Student: The target is the microcin J25-processing protein McjB C-terminal domain-containing protein, from bacteria.

Target sequence: MGNLQELVLNFRRVMERLNPSDFVGTSLSVSKFPSACCDDASQILAAYLTDNGFSGAALIRGEYGGKSEELHSHVWLDLDGFKIDVTADQFNKRGYDNPSVIIAQENEFLETFETTNDGIADFRIHLKDYSDPGLESDFESCYKVVLSHLSAQA

Starting minibinder: REREIEAYRRLVEAMMSNGEPDPAFRLAARFIREGDTEAAEAVLEEVAERGDENIRDEVERILEELR

Structure prediction before any mutation:
Amino acid sequence: MGNLQELVLNFRRVMERLNPSDFVGTSLSVSKFPSACCDDASQILAAYLTDNGFSGAALIRGEYGGKSEELHSHVWLDLDGFKIDVTADQFNKRGYDNPSVIIAQENEFLETFETTNDGIADFRIHLKDYSDPGLESDFESCYKVVLSHLSAQA
Amino acid sequence: REREIEAYRRLVEAMMSNGEPDPAFRLAARFIREGDTEAAEAVLEEVAERGDENIRDEVERILEELR
């Protein structure tokens, strides 16, 4: 059932309609998606993908990307060699032309960053070493909000 | 209180120097939830000072909503 693109597109559509006031905790409760929430959004997306048969996405942290290294940080997923990014268009006001969803093995924009693989991105795994139950609870709460809207869309 | 606010600014400085703005926004979210607008603004101002243009734009949006 190769419906990865459909899952990512649906997640992006839900996130576009939600506002900070719909969330409690995490960066999503203060930042308006897709701006300044790439890390938290990616971890939640990874959980959604895992729950729908696409497990093992890695959290990729990029530093100093863009044409002149002016984009200090950005986060996206790597799943089986595919780059998955739902927040790259936040940079379009800086003159870039990114789509709202990137699913690709190669991407010139994302390849401008210096990258680090930060392990499994699913927040239920990623946050285990943080020993911070409050943060885990906040991510669970945000995920439930997103899931409730994904179900309504279905 | 002034010392407490300065400690928060130093924490945010460390977060931003690691290239990870989301932890700093999570900290701001906590202060906003607690109703501590002064601490939230201090955190966000430090984020903006150390962030790129995208981060600064988002901080300005958030601060306008708080003020």

Tutor: All structures and binding effects here are computed predictions, not laboratory measurements.

Student: Do the binder substitutions p.Phe25Leu, p.Asp52Glu, p.Glu53Tyr and p.Asp57Pro together compromise recognition of the target?

Tutor: Yes, predicted recognition is compromised, so the starting design remains the incumbent. Leu25 still touches target Ser27 and Val30 but misses Ala36. Glu52 stays against target His72, and Tyr53 gains hydrogen bonds to target Ser73. However, positions 53 and 57 lose their salt bridges to target Arg94, which may outweigh the gains.

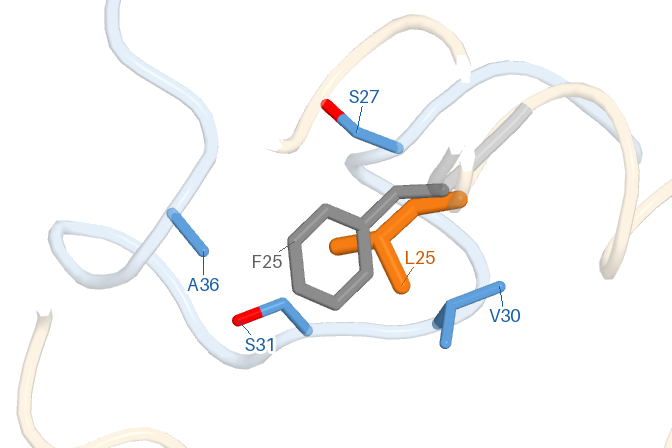
The site of p.Phe25Leu by target Ser27, Val30 and Ala36, with the old side chain gray, the new one orange and target residues blue. The close-ups each come from a single predicted structure, whose polar contacts are dashed; the discussion ignores those that don't recur across predictions.

Student: What would you expect p.Asp22Gln with p.Val47Ile to do to binding?

Tutor: Probably strengthen it, and this becomes the incumbent. Binder Asp22, in helix 2, sits close to the target's acidic Asp39 and Asp40. Neutral glutamine removes that repulsion, keeps a hydrogen bond to target Ser27 and adds one to the Ala36 backbone. Position 47 makes no lasting contact, so Gln22 is the likelier cause, though it isn't isolated.

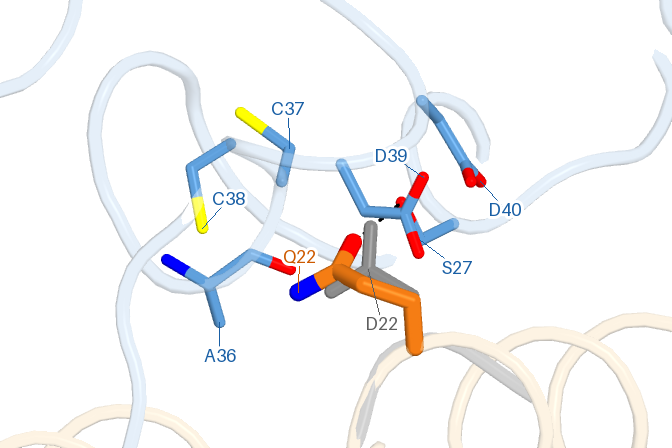
The site of p.Asp22Gln by target Ser27, Ala36, Asp39 and Asp40.

Student: Do p.Gly51Ser and p.Asn54Pro weaken binding?

Tutor: Yes, greatly, in the prediction, and no reliable pose emerges. Binder Gly51 only grazes target His72, but Asn54, in helix 4, hydrogen-bonds to target Arg94 and the Gln90 backbone while resting against Phe91. Proline cannot reproduce those bonds, and losing glycine may also strain the loop.

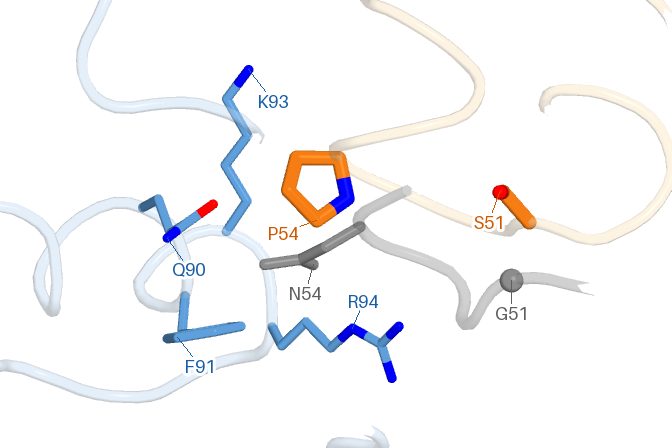
The sites of p.Asn54Pro and p.Gly51Ser, with target Gln90, Phe91 and Arg94.

Student: Does p.Arg61Phe compromise recognition?

Tutor: Yes, predicted recognition suffers severely. Binder Arg61 hydrogen-bonds to the target's Val30 backbone, whereas phenylalanine has no side-chain donor and finds no lasting contact. Binder Asn54 and Glu58 also lose bonds to the target backbone, suggesting that the arginine helps seat helix 4.

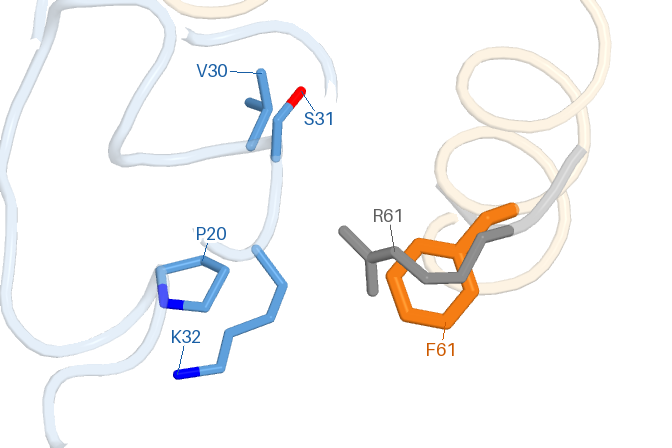
The site of p.Arg61Phe by target Val30, Ser31 and Lys32.

Student: What should p.Ala14Ile do to binding strength, if anything?

Tutor: Probably nothing, so the incumbent stays. Neither side chain at this helix 1 position engages the target.

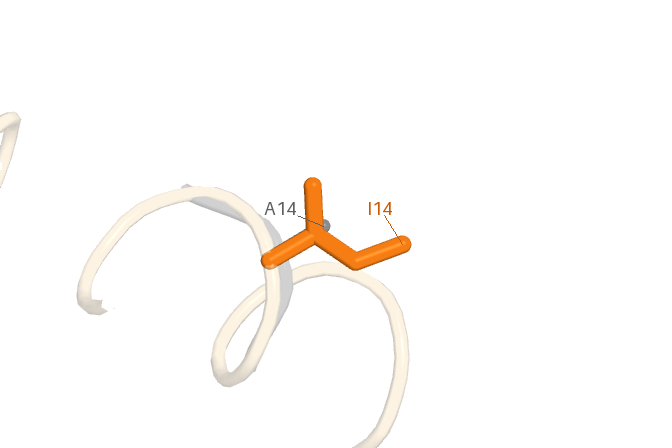
The site of p.Ala14Ile, with no target residue close enough to draw.

Student: Does p.Ala14Ile weaken binding when combined with p.Asn18Arg, p.Glu20Arg and p.Phe31Leu?

Tutor: No, predicted binding strengthens, and all four enter the incumbent. Binder loop position 20 trades a salt bridge with target Arg61 for one with Asp118, although it now lies against Arg61's like charge. Position 18 still only brushes target Glu63, and 14 and 31 make no lasting contact. Extra positive charge may suit the nearby acids, but no single substitution can take the credit.

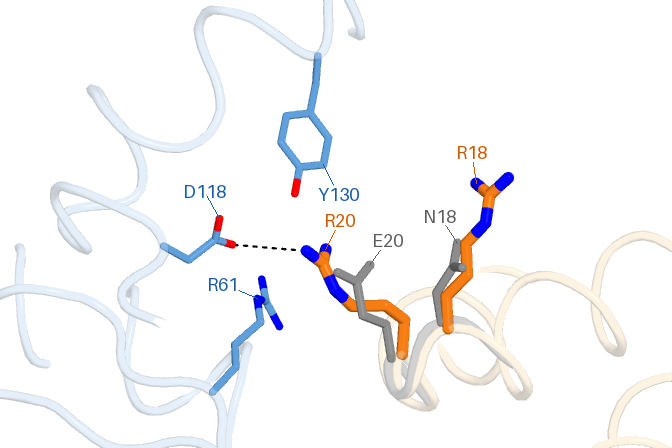
The sites of p.Glu20Arg and p.Asn18Arg, with target Arg61, Asp118 and Tyr130.

Student: Does the next step, p.Pro21Arg, p.Gln22Leu, p.Ile32Leu and p.Ile55Ala, compromise recognition?

Tutor: Yes, predicted recognition falls sharply, leaving no dependable pose. Leucine cannot make binder Gln22's hydrogen bonds to target Ser27 and Ala36, and it brings a hydrophobic group into polar surroundings. That is a plausible cause, since the other replaced residues hardly reach the target, though they could support the fold.

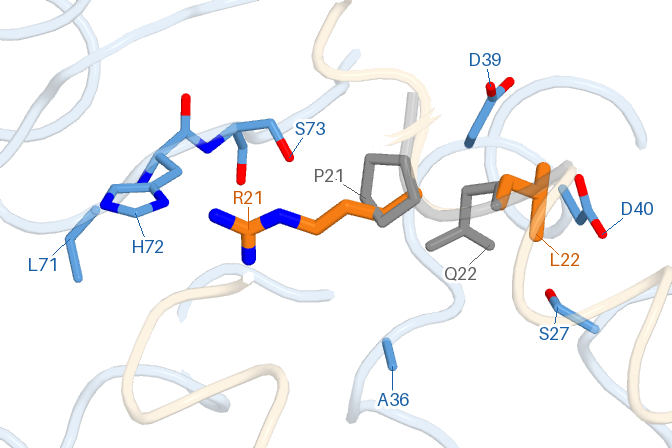
The p.Gln22Leu and p.Pro21Arg variant overlaid on the earlier pose, by target Ser27, Ala36, Asp39 and Ser73.

Student: What would you expect from p.Phe25Met, p.Arg30Ile, p.Arg50Pro and p.Glu58Ser?

Tutor: Probably much weaker binding, with no trustworthy pose. In the incumbent, Glu58 lies against target Ser31, Ser35 and Ala36 and hydrogen-bonds to the Lys32 backbone, which serine may be too short to reach. Binder Phe25's ring and Arg30's salt bridge to target Asp132 also go, and proline may disrupt helix 3, so the blame cannot be assigned.

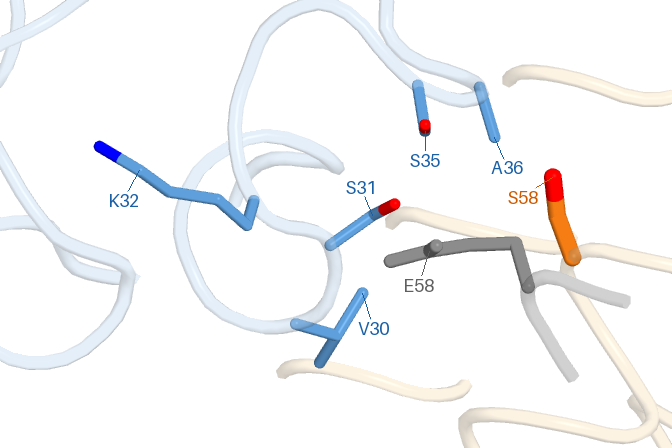
The site of p.Glu58Ser by target Ser31, Lys32, Ser35 and Ala36.

Student: Do p.Asn54Arg and p.Glu58Asp weaken binding?

Tutor: Yes, predicted binding drops steeply, and the pose becomes uncertain. Arginine puts bulk and positive charge where binder Asn54 fits against target Arg94. Aspartate keeps Glu58's charge but shortens its reach toward the target's Lys32 backbone. Either could be responsible.

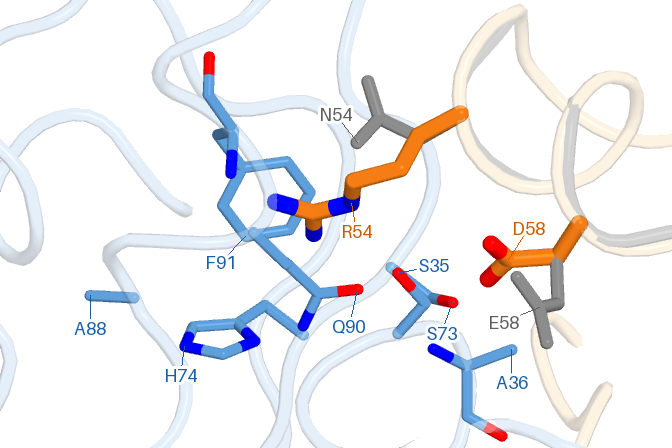
The p.Asn54Arg and p.Glu58Asp variant overlaid on the earlier pose, by target Ser35, Ala36, Gln90 and Phe91.

Student: Does p.Ala29Glu compromise recognition?

Tutor: Yes, badly, according to the prediction. Binder Ala29 sits against target Val30. Glutamate adds a hydrogen bond to the target's Gly25 backbone but brings negative charge near Asp138. Meanwhile, binder Phe25 loses target Ser27, and binder Arg26 loses its salt bridge to Asp39. The spot seems to suit something small and uncharged.

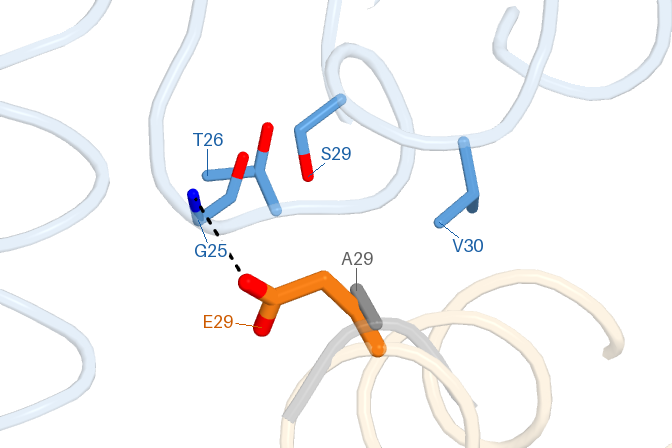
The site of p.Ala29Glu by target Gly25, Thr26 and Val30.

Student: What might p.Thr37Ile do to binding?

Tutor: Probably nothing. This helix 3 position has no lasting target contact before or after, and the incumbent stands.

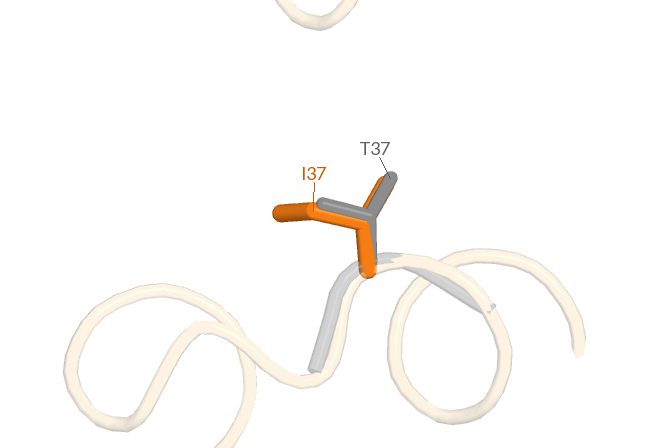
The site of p.Thr37Ile, with no target residue within drawing range.

Student: Do p.Phe25Trp, p.Arg30Leu, p.Arg33Lys and p.Ile55Leu weaken binding?

Tutor: No, predicted binding looks about the same, so they are not kept. Trp25 covers target Ser27, Val30 and Ala36 as phenylalanine does, and Leu55 still just grazes Ala36. The salt bridges from binder Arg30 and Arg33 to target Asp132 and Asp138 disappear. The pose shifts, costing binder Gln22 hydrogen bonds but bringing binder Tyr8 and Leu11 against target Asp132, which may compensate.

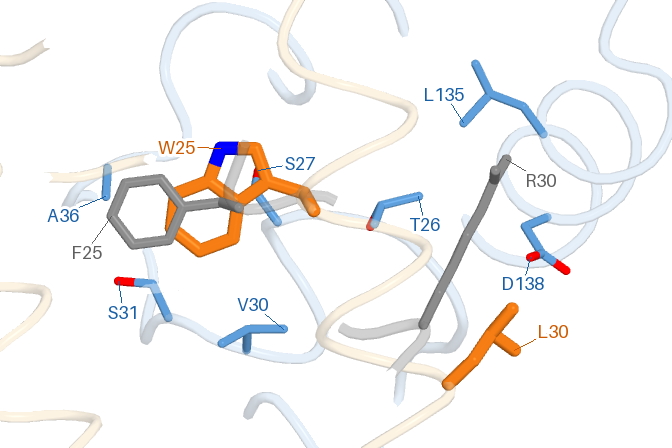
The sites of p.Phe25Trp and p.Arg30Leu, with target Ser27, Val30, Ala36 and Asp138.

Student: Does p.Pro23Ala compromise recognition?

Tutor: No, predicted recognition improves, giving a new incumbent. Neither residue engages the target, so the effect seems indirect, perhaps through a relaxed start to helix 2. Binder Gly19 and Pro21 regain contact with target Ser73, and binder Gln22 settles against Ser27 while giving up its bond to the Ala36 backbone.

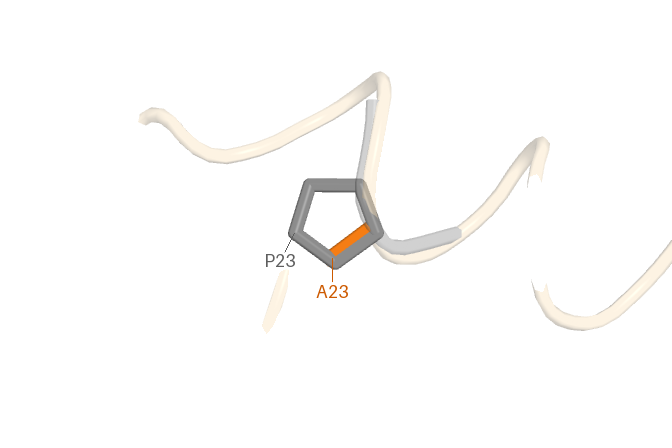
The site of p.Pro23Ala, with no target residue near enough to show.

Student: What would you expect of p.Arg18Gln, p.Arg26Lys, p.Arg33Met and p.Asn54Phe?

Tutor: Probably far weaker binding, without a credible pose. Binder Arg26 bridges target Asp39 and Asp40 and lies against Thr26 and Phe139, an arrangement that lysine's smaller charged tip may not sustain. Phenylalanine cannot supply binder Asn54's hydrogen bonds, and positions 18 and 33 lose their charge. These effects cannot be separated.

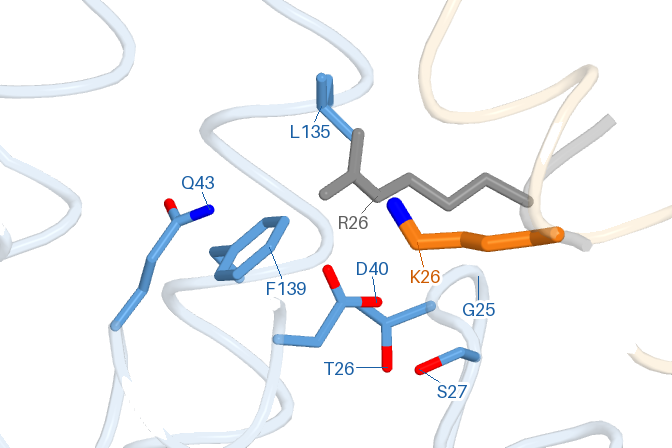
The site of p.Arg26Lys by target Thr26, Asp40 and Phe139.

Student: Do p.Arg18Lys, p.Phe25Leu, p.Arg61Gln and p.Ile62Met weaken binding?

Tutor: Yes, they are predicted to. Leu25 keeps only target Ser27, Gln61 loses the bond to the target's Val30 backbone, and binder Asn54 loses its hydrogen bonds. Lys18 changes little. Met62's added contact with target Ser31 and a salt bridge from binder Glu58 to target Lys93 apparently cannot make up the difference.

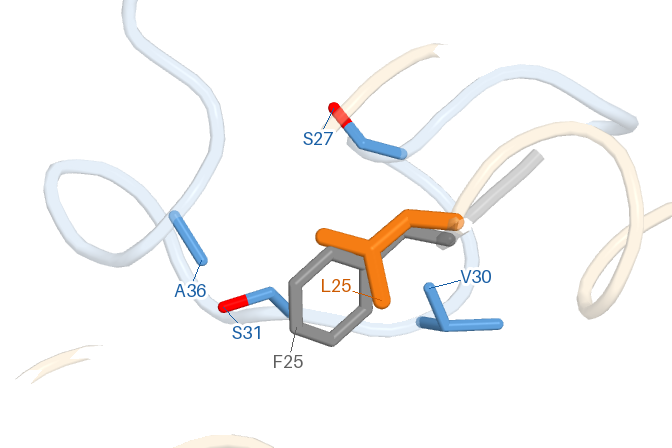
The site of p.Phe25Leu by target Ser27, Val30, Ser31 and Ala36.

Student: Do p.Arg33Tyr and p.Arg50Leu compromise recognition?

Tutor: No, predicted recognition is essentially unaffected, and the incumbent holds. Tyr33 exchanges the salt bridge to target Asp138 for contact with Val24, while position 50 still only skims target His72. That salt bridge looks replaceable.

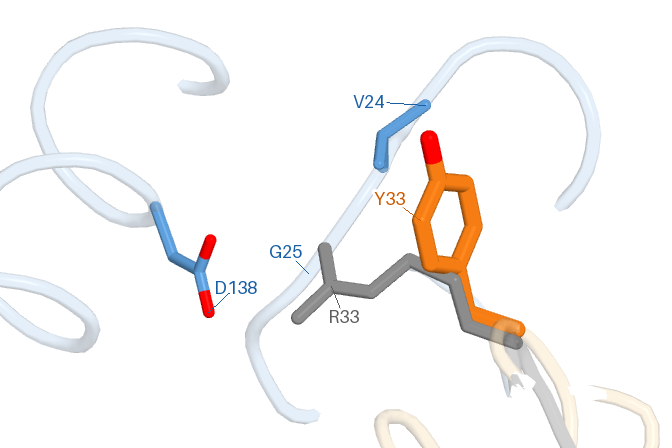
The site of p.Arg33Tyr by target Val24, Gly25 and Asp138.

Student: Which design comes out best overall?

Tutor: The one carrying p.Ala14Ile, p.Asn18Arg, p.Glu20Arg, p.Asp22Gln, p.Pro23Ala, p.Phe31Leu and p.Val47Ile. It is predicted to bind far better than the starting design, with a confidently modelled interface.

Its sequence: REREIEAYRRLVEIMMSRGRPQAAFRLAARLIREGDTEAAEAVLEEIAERGDENIRDEVERILEELR

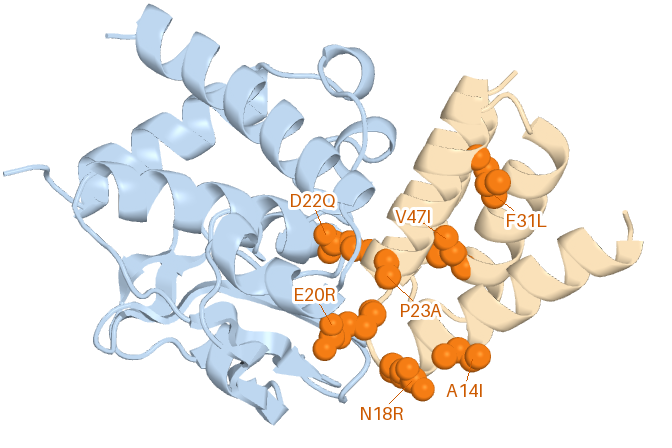
The whole final complex, with the target pale blue, the binder pale orange and side chains that differ from the start as orange spheres.

Student: So what does this target want from a binder?

Tutor: The predictions favor an interface carried by binder helices 2 and 4. In helix 2, they favor neutral, polar Gln22 and positive Arg26 at target Asp39 and Asp40, an aromatic residue at 25 across target Ser27, Val30 and Ala36, and small Ala29 against Val30. Alanine beats proline at 23, and Arg20 in the preceding loop can pair with target Asp118.

In helix 4, they favor acids at 53 and 57 for target Arg94, with hydrophobic Ile62 against target Val30. Binder Asn54, Glu58 and Arg61 supply hydrogen bonds to the target backbone at Gln90, Lys32 and Val30, respectively.

Binder positions 14, 33 and 37 look tolerant. The clearest things to avoid are glutamate at 29 and phenylalanine at 61. On evidence from combined substitutions only, the predictions also disfavor aspartate or leucine at 22, leucine at 25, replacing Asn54 and shortening Glu58.